Substitutions in a minibinder against a bacterial rhodanese domain-containing protein

The target was a rhodanese domain-containing protein from bacteria.

Target sequence: MHTIISRDQLKTLLNRSEELVLVNSLSTEEFEHEHIPGSINIPADEIERLASSLLKEDDLIVVYSSSPRCMISAVAADKLTTIGYENVLRFSGGITEWEAAGFPVEQGYSARGKAA

Starting binder sequence: DSFDAFMENYDRLYSEAFLMILYRRLLAAMDRSPDGRLTREDVRRILPGIPEEMVDEFYNNFKNMSPDNIAAFKRLLQ

Folding the sequences together gives this model.
């Protein structure tokens, strides 16, 4: 759990670099209902199956889920590190904390992530 | 008053270390259940006095986890 980042740290990363891959670890239905702009969806129980087709080993990956009390992103981050991704960060505040700050969310599939 | 106490406990529930202890207890309650499912009453018993909206949140977090994610979460908590 040394890889947890705050909302402000995530915002800083998003403002500075496009190298970041932002991963929503919730179900596809939950992702389509709302997600942080620019994120792709890899449900936590599909990570072993889908990660190699959507992520590169050297990607800087930030994983999030619904709220600070939701441990799905911890499961997802642990699965990613177990299968060999070394640059994994977890945004534990999730979409709830993002929205509480007044930041925008999207609905439907991400314009960036059309393939997934 | 009771609202201030709620907010202090709510902030404590955001602590990852506390949440991991809490989740171990919730998983144990789920495993003792006849059908292997966590109930809202289990949440109330483990966290007496929390608002019903928080009871619902912990309940739904477990209800919405697939069996595979529950097993992975149990391994993570060991």
């Amino acid at each position: 759990m040394h890889t947890i980042i705050s909302r402000d740290q995530l915002k800083t990363l998003l403002n500075r670099s496009e190298e970041l891959v932002l991963v929503n670890s919730l179900s596809t239905e939950e992702f389509e209902h709302e997600h942080i702009p620019g994120s792709i969806n890899i449900p936590a129980d599909e990570i072993e199956r889908l990660a190699s087709s959507l992520l590169k080993e050297d990607d800087l990956i930030v994983v999030y889920s619904s709220s600070p009390r939701c441990m799905i992103s911890a499961v997802a981050a642990d699965k990613l590190t177990t299968i060999g991704y070394e640059n994994v960060l977890r945004f534990s505040g999730g979409i709830t904390e993002w929205e509480a700050a007044g930041f925008p969310v999207e609905q439907g599939y991400s314009a960036r992530g059309k393939a997934a | 008053d009771s609202f201030d106490a709620f907010m202090e406990n709510y902030d404590r529930l955001y602590s990852e270390a506390f949440l991991m202890i809490l989740y171990r207890r919730l998983l144990a309650a789920m495993d003792r259940s006849p059908d292997g499912r966590l109930t809202r009453e289990d949440v109330r018993r483990i966290l007496p006095g929390i608002p019903e909206e928080m009871v619902d949140e912990f309940y739904n977090n477990f209800k919405n986890m697939s069996p595979d994610n529950i097993a992975a979460f149990k391994r993570l908590l060991q």

All structures and changes in binding described here were computed, and none was measured.

1. Leucine in place of Phe73, in helix 5 of the binder, was predicted to strengthen binding over the starting design. Both side chains packed against Met71 and Val75 on a target helix. With the partners unchanged, the smaller, more flexible leucine may simply have fitted this nonpolar patch more comfortably. The variant became the incumbent, the best design so far and the basis of the next step.

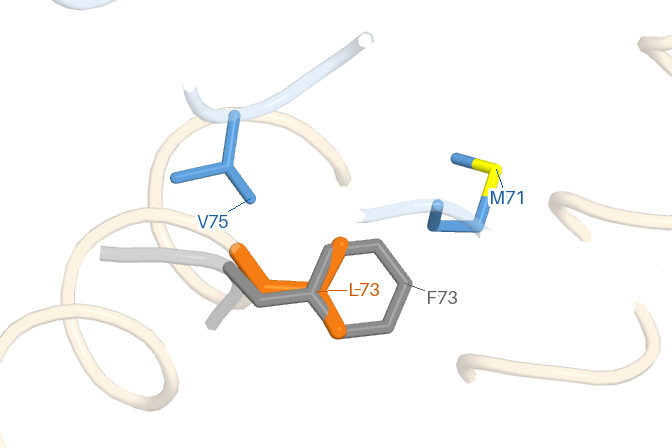
Leucine in place of Phe73 beside target Met71 and Val75, with the old side chain gray, the new one orange and target residues blue. The close-ups each come from a single predicted structure, whose polar contacts are dashed; only those that persist from model to model count as bonds in the text.

2. Tyrosines in place of Asp68, Arg75 and Leu76, all in helix 5, together scored below the incumbent and were dropped. Asp68 had formed a salt bridge with target Lys79, although it also lay near the like-charged target Glu48; Tyr68 only grazed target Asp45. Binder position 75 made no steady contact in either form. Tyr76 kept the leucine's packing on target Ala74 and Asp78 and added His2 and Met71. The lost salt bridge may have outweighed that gain, but the three effects could not be separated.

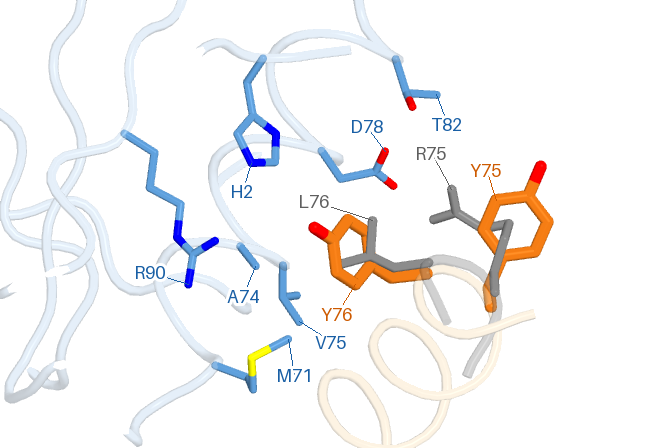
Tyrosines in place of Leu76 and Arg75, with target His2, Met71, Ala74 and Asp78 among the residues shown.

3. Aspartate in place of Glu57, with arginine in place of Leu76, was predicted to be strongly deleterious. The complex could not be modelled reliably, so the new contacts were unknown. In the incumbent, which stood, Glu57 in helix 4 formed a salt bridge with target Arg69 and a hydrogen bond with target Ser67. Shortening that acid, or bringing a charge against target Ala74, could each have been costly.

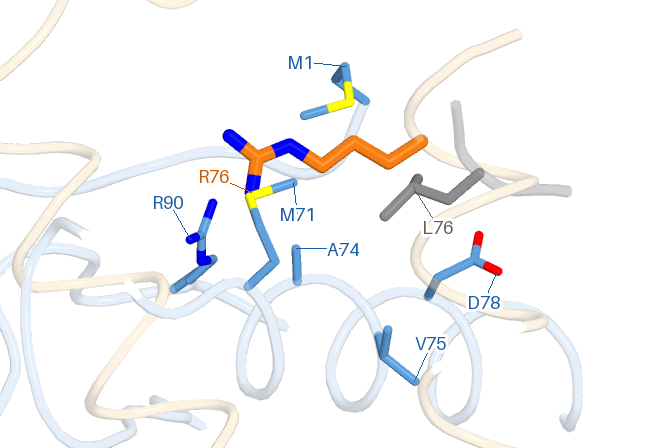
Arginine in place of Leu76, laid onto the earlier design's pose near target Met71, Ala74, Val75 and Asp78.

4. Glutamine in place of Asn61, with tyrosine in place of Leu76, gave a better predicted binder, and both were carried forward. Asn61 in helix 4 had by then only brushed target Arg69 and Cys70. Longer by a methylene, glutamine packed on target Cys70 and hydrogen-bonded to the backbone of target Met71. Tyr76 again spread across target His2, Met71, Ala74 and Asp78. Elsewhere, binder Asn69 gained a hydrogen bond to target Asp45 and binder Ala72 met target Lys79, while binder Asp68 lost its salt bridge. Greater reach plausibly helped at either substituted site, and the result suggested that Tyr76 had not been the liability in step 2.

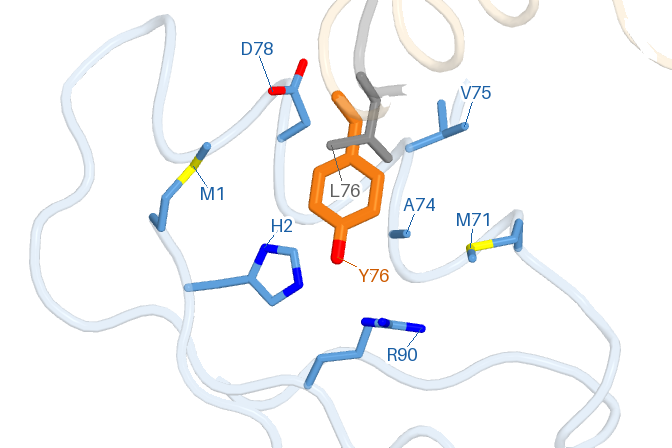
Tyrosine in place of Leu76, with target His2, Met71, Ala74, Asp78 and Arg90 among the residues shown.

5. Glutamate in place of Tyr14, in a binder loop, was predicted to be neutral. Packing against target Pro68 and Arg69 gave way to a salt bridge with that arginine. Binder Tyr76 also gained a hydrogen bond to target Arg90, while binder Asn69 lost its packing on target Ala44 and Asp45. The gains and losses apparently balanced, and the incumbent was retained.

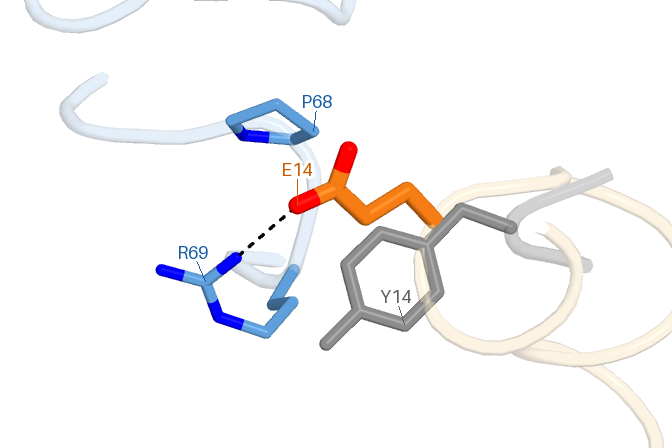
Glutamate in place of Tyr14 beside target Pro68 and Arg69.

6. Glutamate in place of Tyr14, valine in place of Leu19 and aspartate in place of Asn69 were jointly computed to be favorable, and all entered the incumbent. This time Glu14 made no steady contact. In helix 2, Val19 packed on target Met71, whereas leucine had lain against target Arg69. In helix 5, Asp69 stayed on target Val75 and turned a hydrogen bond to target Lys79 into a salt bridge, but faced the like charge of target Asp45, to which both Asn69 and binder Ser66 had been hydrogen-bonded. Binder Gln61 gained packing on target Ile72, and binder Ala72 on target Val75 and Asp78. Since Glu14 alone had made little difference, the benefit probably involved one or both of the other substitutions.

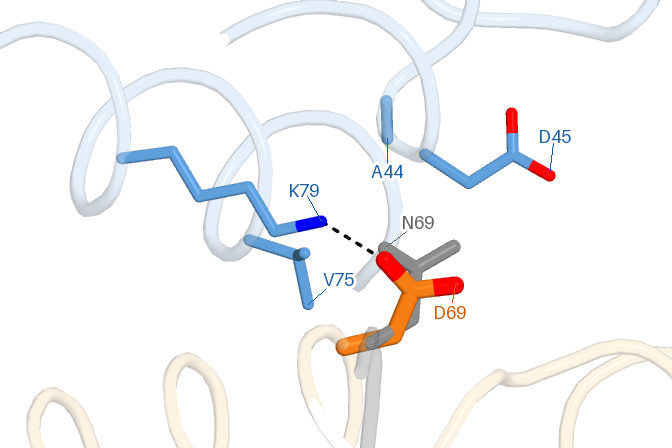
Aspartate in place of Asn69 among target Ala44, Asp45, Val75 and Lys79.

7. With proline in place of Val19 and aspartate in place of Glu57, the design scored far below the incumbent and was discarded. Asp57 preserved the salt bridge to target Arg69, and binder Gln61 gained a hydrogen bond to that residue's backbone, but Pro19 all but lost touch with target Met71. Proline lacks the backbone amide hydrogen that a helix relies on and may have distorted helix 2. The shorter acid, also present in step 3, could not be excluded as a cause.

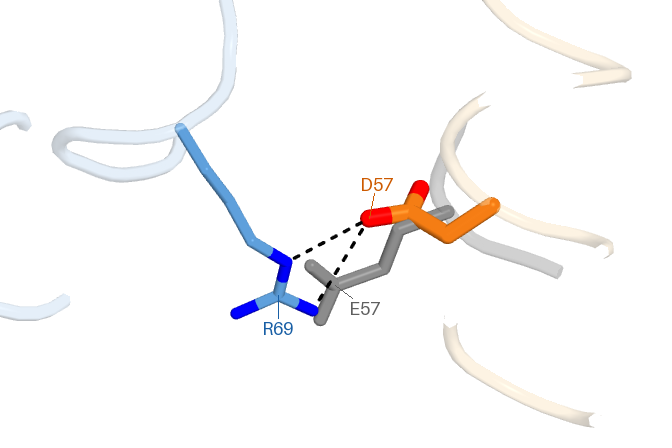
Aspartate in place of Glu57 beside target Arg69.

8. Glutamines in place of Tyr23 and Asp69 were predicted to weaken binding sharply, and neither was kept. No trustworthy binding mode emerged. Tyr23 in helix 2 had laid its ring on target Met71 while hydrogen-bonding to the backbone of target Arg69, a dual role that a shorter, nonaromatic side chain would struggle to fill. Neutralizing binder Asp69 also ruled out its salt bridge to target Lys79, so either substitution might have been responsible.

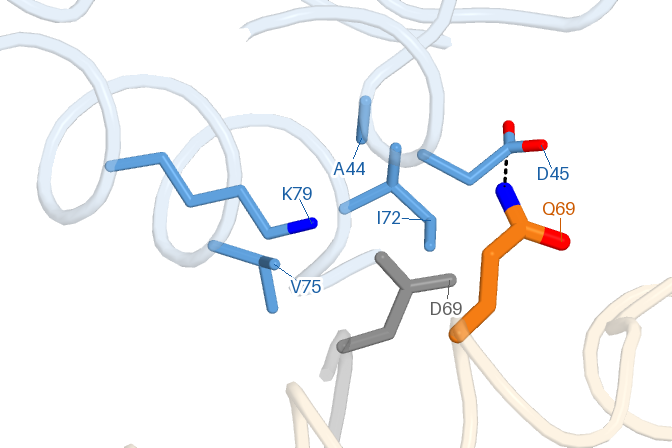
Glutamine in place of Asp69 among target Ala44, Asp45, Ile72, Val75 and Lys79.

9. Asparagine in place of Met54, in helix 4, made a poorer predicted binder and was not adopted. Methionine had packed against target Arg69, which asparagine scarcely reached. Although arginine is charged, its aliphatic stem and flat guanidinium face can accept nonpolar packing, and a short amide presumably supplied too little of it.

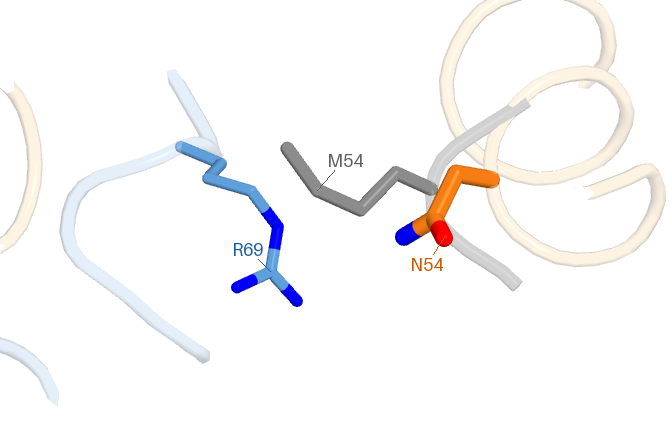
Asparagine in place of Met54 beside target Arg69.

10. Isoleucine in place of Glu16 and valine in place of Tyr23, both in helix 2, were computed to be highly unfavorable. The placement of the variant was too uncertain to assign contacts, and the incumbent stood. Glu16 had packed on target Ile4 and formed a salt bridge with Arg90 on a target strand. Isoleucine could not pair with that charge, nor could the valine side chain reproduce the tyrosine's hydrogen bond. As in step 8, losing Tyr23 coincided with a large predicted loss, though again alongside another change.

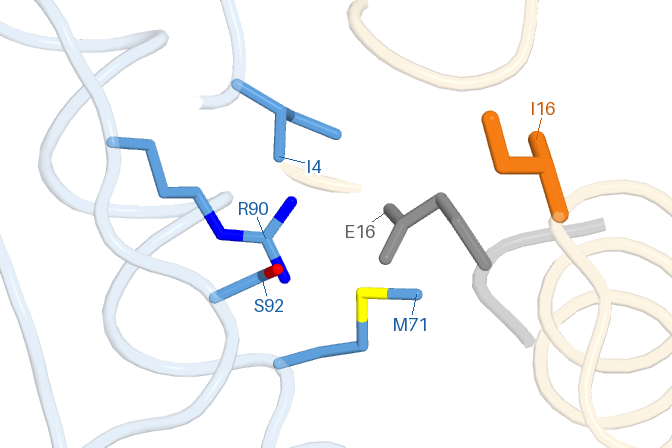
Isoleucine in place of Glu16, laid onto the earlier design's pose near target Ile4, Met71, Arg90 and Ser92.

11. Methionine in place of Glu14, with lysine in place of Arg75, was predicted to be markedly deleterious and was set aside. Position 14 had no steady contact before or after. Binder Arg75, uninvolved at step 2, had since come to pack on target Asp78 and form a salt bridge with it; lysine did neither. Despite some new contacts elsewhere, binder Gln61 lost its hold on target Met71 and Ile72, and binder Glu16 left target Ile4. Positive charge alone seemed insufficient, perhaps because lysine lacks arginine's reach and broad hydrogen-bonding group.

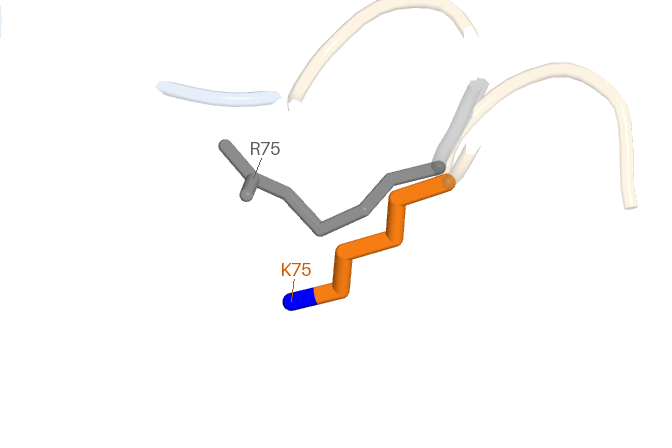
Lysine in place of Arg75, with the old binder laid onto the new pose and no target residue near enough to draw.

12. Aspartate in place of Leu13, with lysine in place of Arg75, scored far below the incumbent, which was retained. Loop residue Leu13 had lightly touched target Pro68 and Arg69, whereas aspartate made no lasting contact, and Lys75 again failed to engage target Asp78. The binder shifted, gaining among other contacts a salt bridge from its Arg12 to target Glu97, but its Gln61 came away from target Met71 and Ile72 and its Asp69 from target Val75. The recurrence pointed to Lys75, without isolating it.

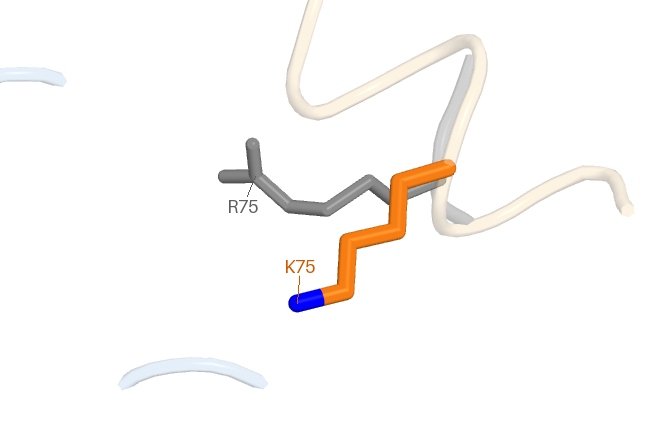
Lysine in place of Arg75, shown with the old binder laid onto the new pose and no target residue within drawing range.

13. Glutamine in place of Glu57 was predicted to weaken binding greatly and was rejected. The amide is nearly the same size as the acid but uncharged, and the salt bridge to target Arg69 vanished with nothing to replace it. Binder Phe58 also lost its packing on that arginine, as did binder Gln61 on target Ile72. This single substitution suggested that the charge pair helped hold helix 4 against the target.

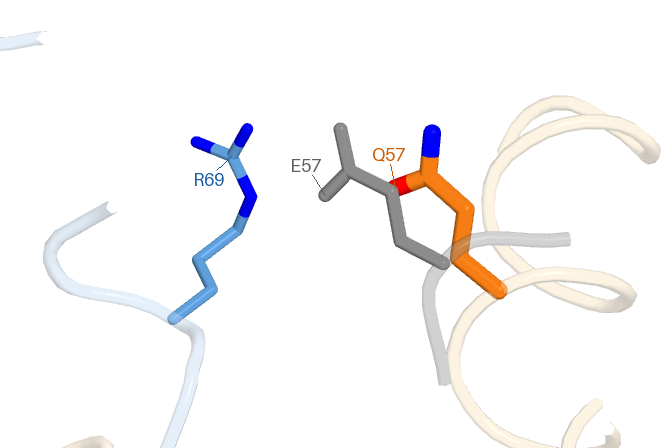
Glutamine in place of Glu57 beside target Arg69.

14. Proline in place of Tyr10, with glutamine in place of Met20, was predicted to be beneficial, and the variant became the incumbent. Loop residue Tyr10, initially hydrogen-bonded to target Arg69, no longer had a steady contact, and proline made none. In helix 2, Met20 had skimmed target Met71, and Gln20 only skimmed it and target Ile4. These contacts did not explain the gain, which may have been indirect: binder Tyr76 gained packing on target Arg90, binder Leu77 reached target Met71, and binder Asp69 no longer lay close to target Asp45.

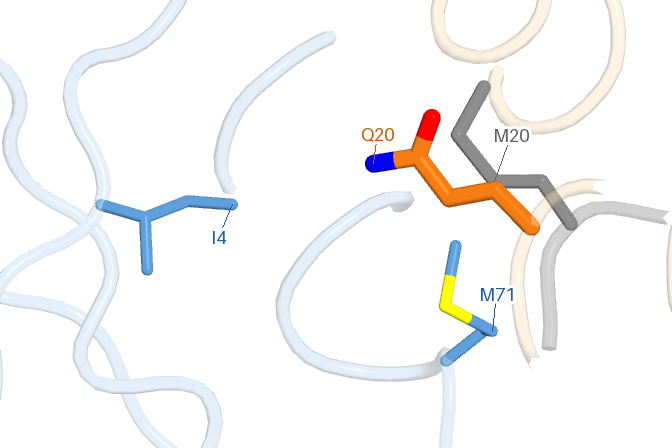
Glutamine in place of Met20 near target Ile4 and Met71.

15. Glutamate in place of Gln61, with leucine in place of Arg75, yielded a much poorer predicted binder and was not taken further. Glu61 stayed on target Cys70 and hydrogen-bonded to target Ser66, but lost the packing on target Ile72 and the bond to the target Met71 backbone, possibly because a carboxylate cannot donate a hydrogen bond. Leu75 made no steady contact with target Asp78. Binder Ser66 and Asp68 gained contacts with target Asp45, but binder Asp69 also came near that acid and lost its salt bridge to target Lys79. Both substitutions removed polar interactions, and either could have contributed.

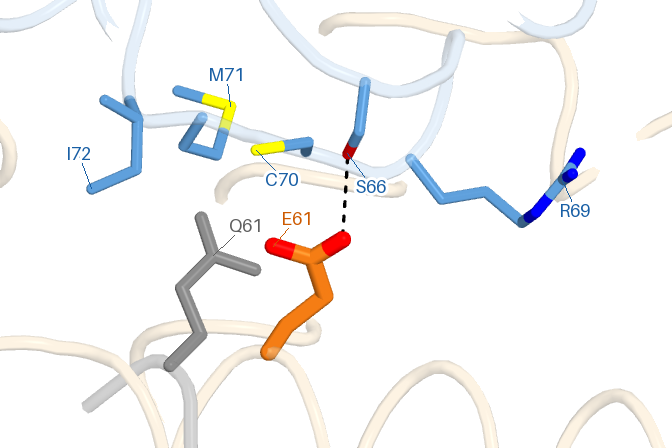
Glutamate in place of Gln61 among target Ser66, Arg69, Cys70, Met71 and Ile72.

16. Threonine in place of Gln20, glutamine in place of Met54 and alanine in place of Phe58 were together computed to be very unfavorable, leaving the incumbent unchanged. None of the new residues held a steady contact. Gln20 had been peripheral, but Met54 and Phe58 had both packed on target Arg69. Binder Gln61 gained a hydrogen bond to that arginine's backbone but left target Ile72, while binder Val19 and Leu73 lost target Met71 and Val75, respectively. Stripping the nonpolar cover from the arginine was a likely cause, consistent with step 9.

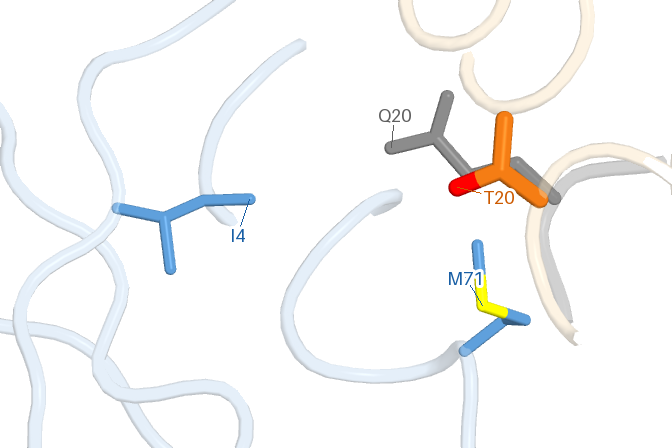
Threonine in place of Gln20 near target Ile4 and Met71.

The best design overall was that of step 14, which had a confidently modelled interface and was a far better predicted binder than the starting design. It carried Pro10, Glu14, Val19, Gln20, Gln61, Asp69, Leu73 and Tyr76.

Final binder sequence: DSFDAFMENPDRLESEAFVQILYRRLLAAMDRSPDGRLTREDVRRILPGIPEEMVDEFYNQFKNMSPDDIAALKRYLQ

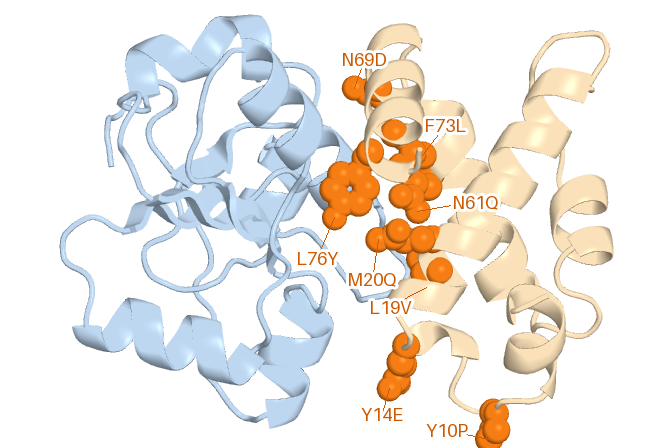
The final complex, with the target pale blue, the binder pale orange and side chains that differ from the start as orange spheres.

The predictions favored a binder built around target Arg69 and Met71. The arginine was best served by a negative charge from binder Glu57 and nonpolar packing from Met54 and Phe58, joined by Leu13 and Val19. Binder Tyr23 bonded to its backbone while covering target Met71, which also drew packing from binder Val19, Leu73, Tyr76 and Leu77. The favored designs had leucine rather than phenylalanine at binder position 73, a long neutral amide at 61 to reach the target Met71 backbone, and a broad aromatic side chain at 76. Complementary charges surrounded this core, pairing binder Glu16 with target Arg90, binder Asp69 with target Lys79, and binder Arg75 with target Asp78.

The predictions disfavored removing the charge at binder position 57 or putting a short polar residue at 54, each shown by a single substitution. With less certainty, because the changes came in combinations, they also disfavored shortening Glu57, replacing Glu16, Tyr23, Phe58 or Arg75 (even with lysine), placing proline at 19, and introducing an acid at 61 or arginine at 76.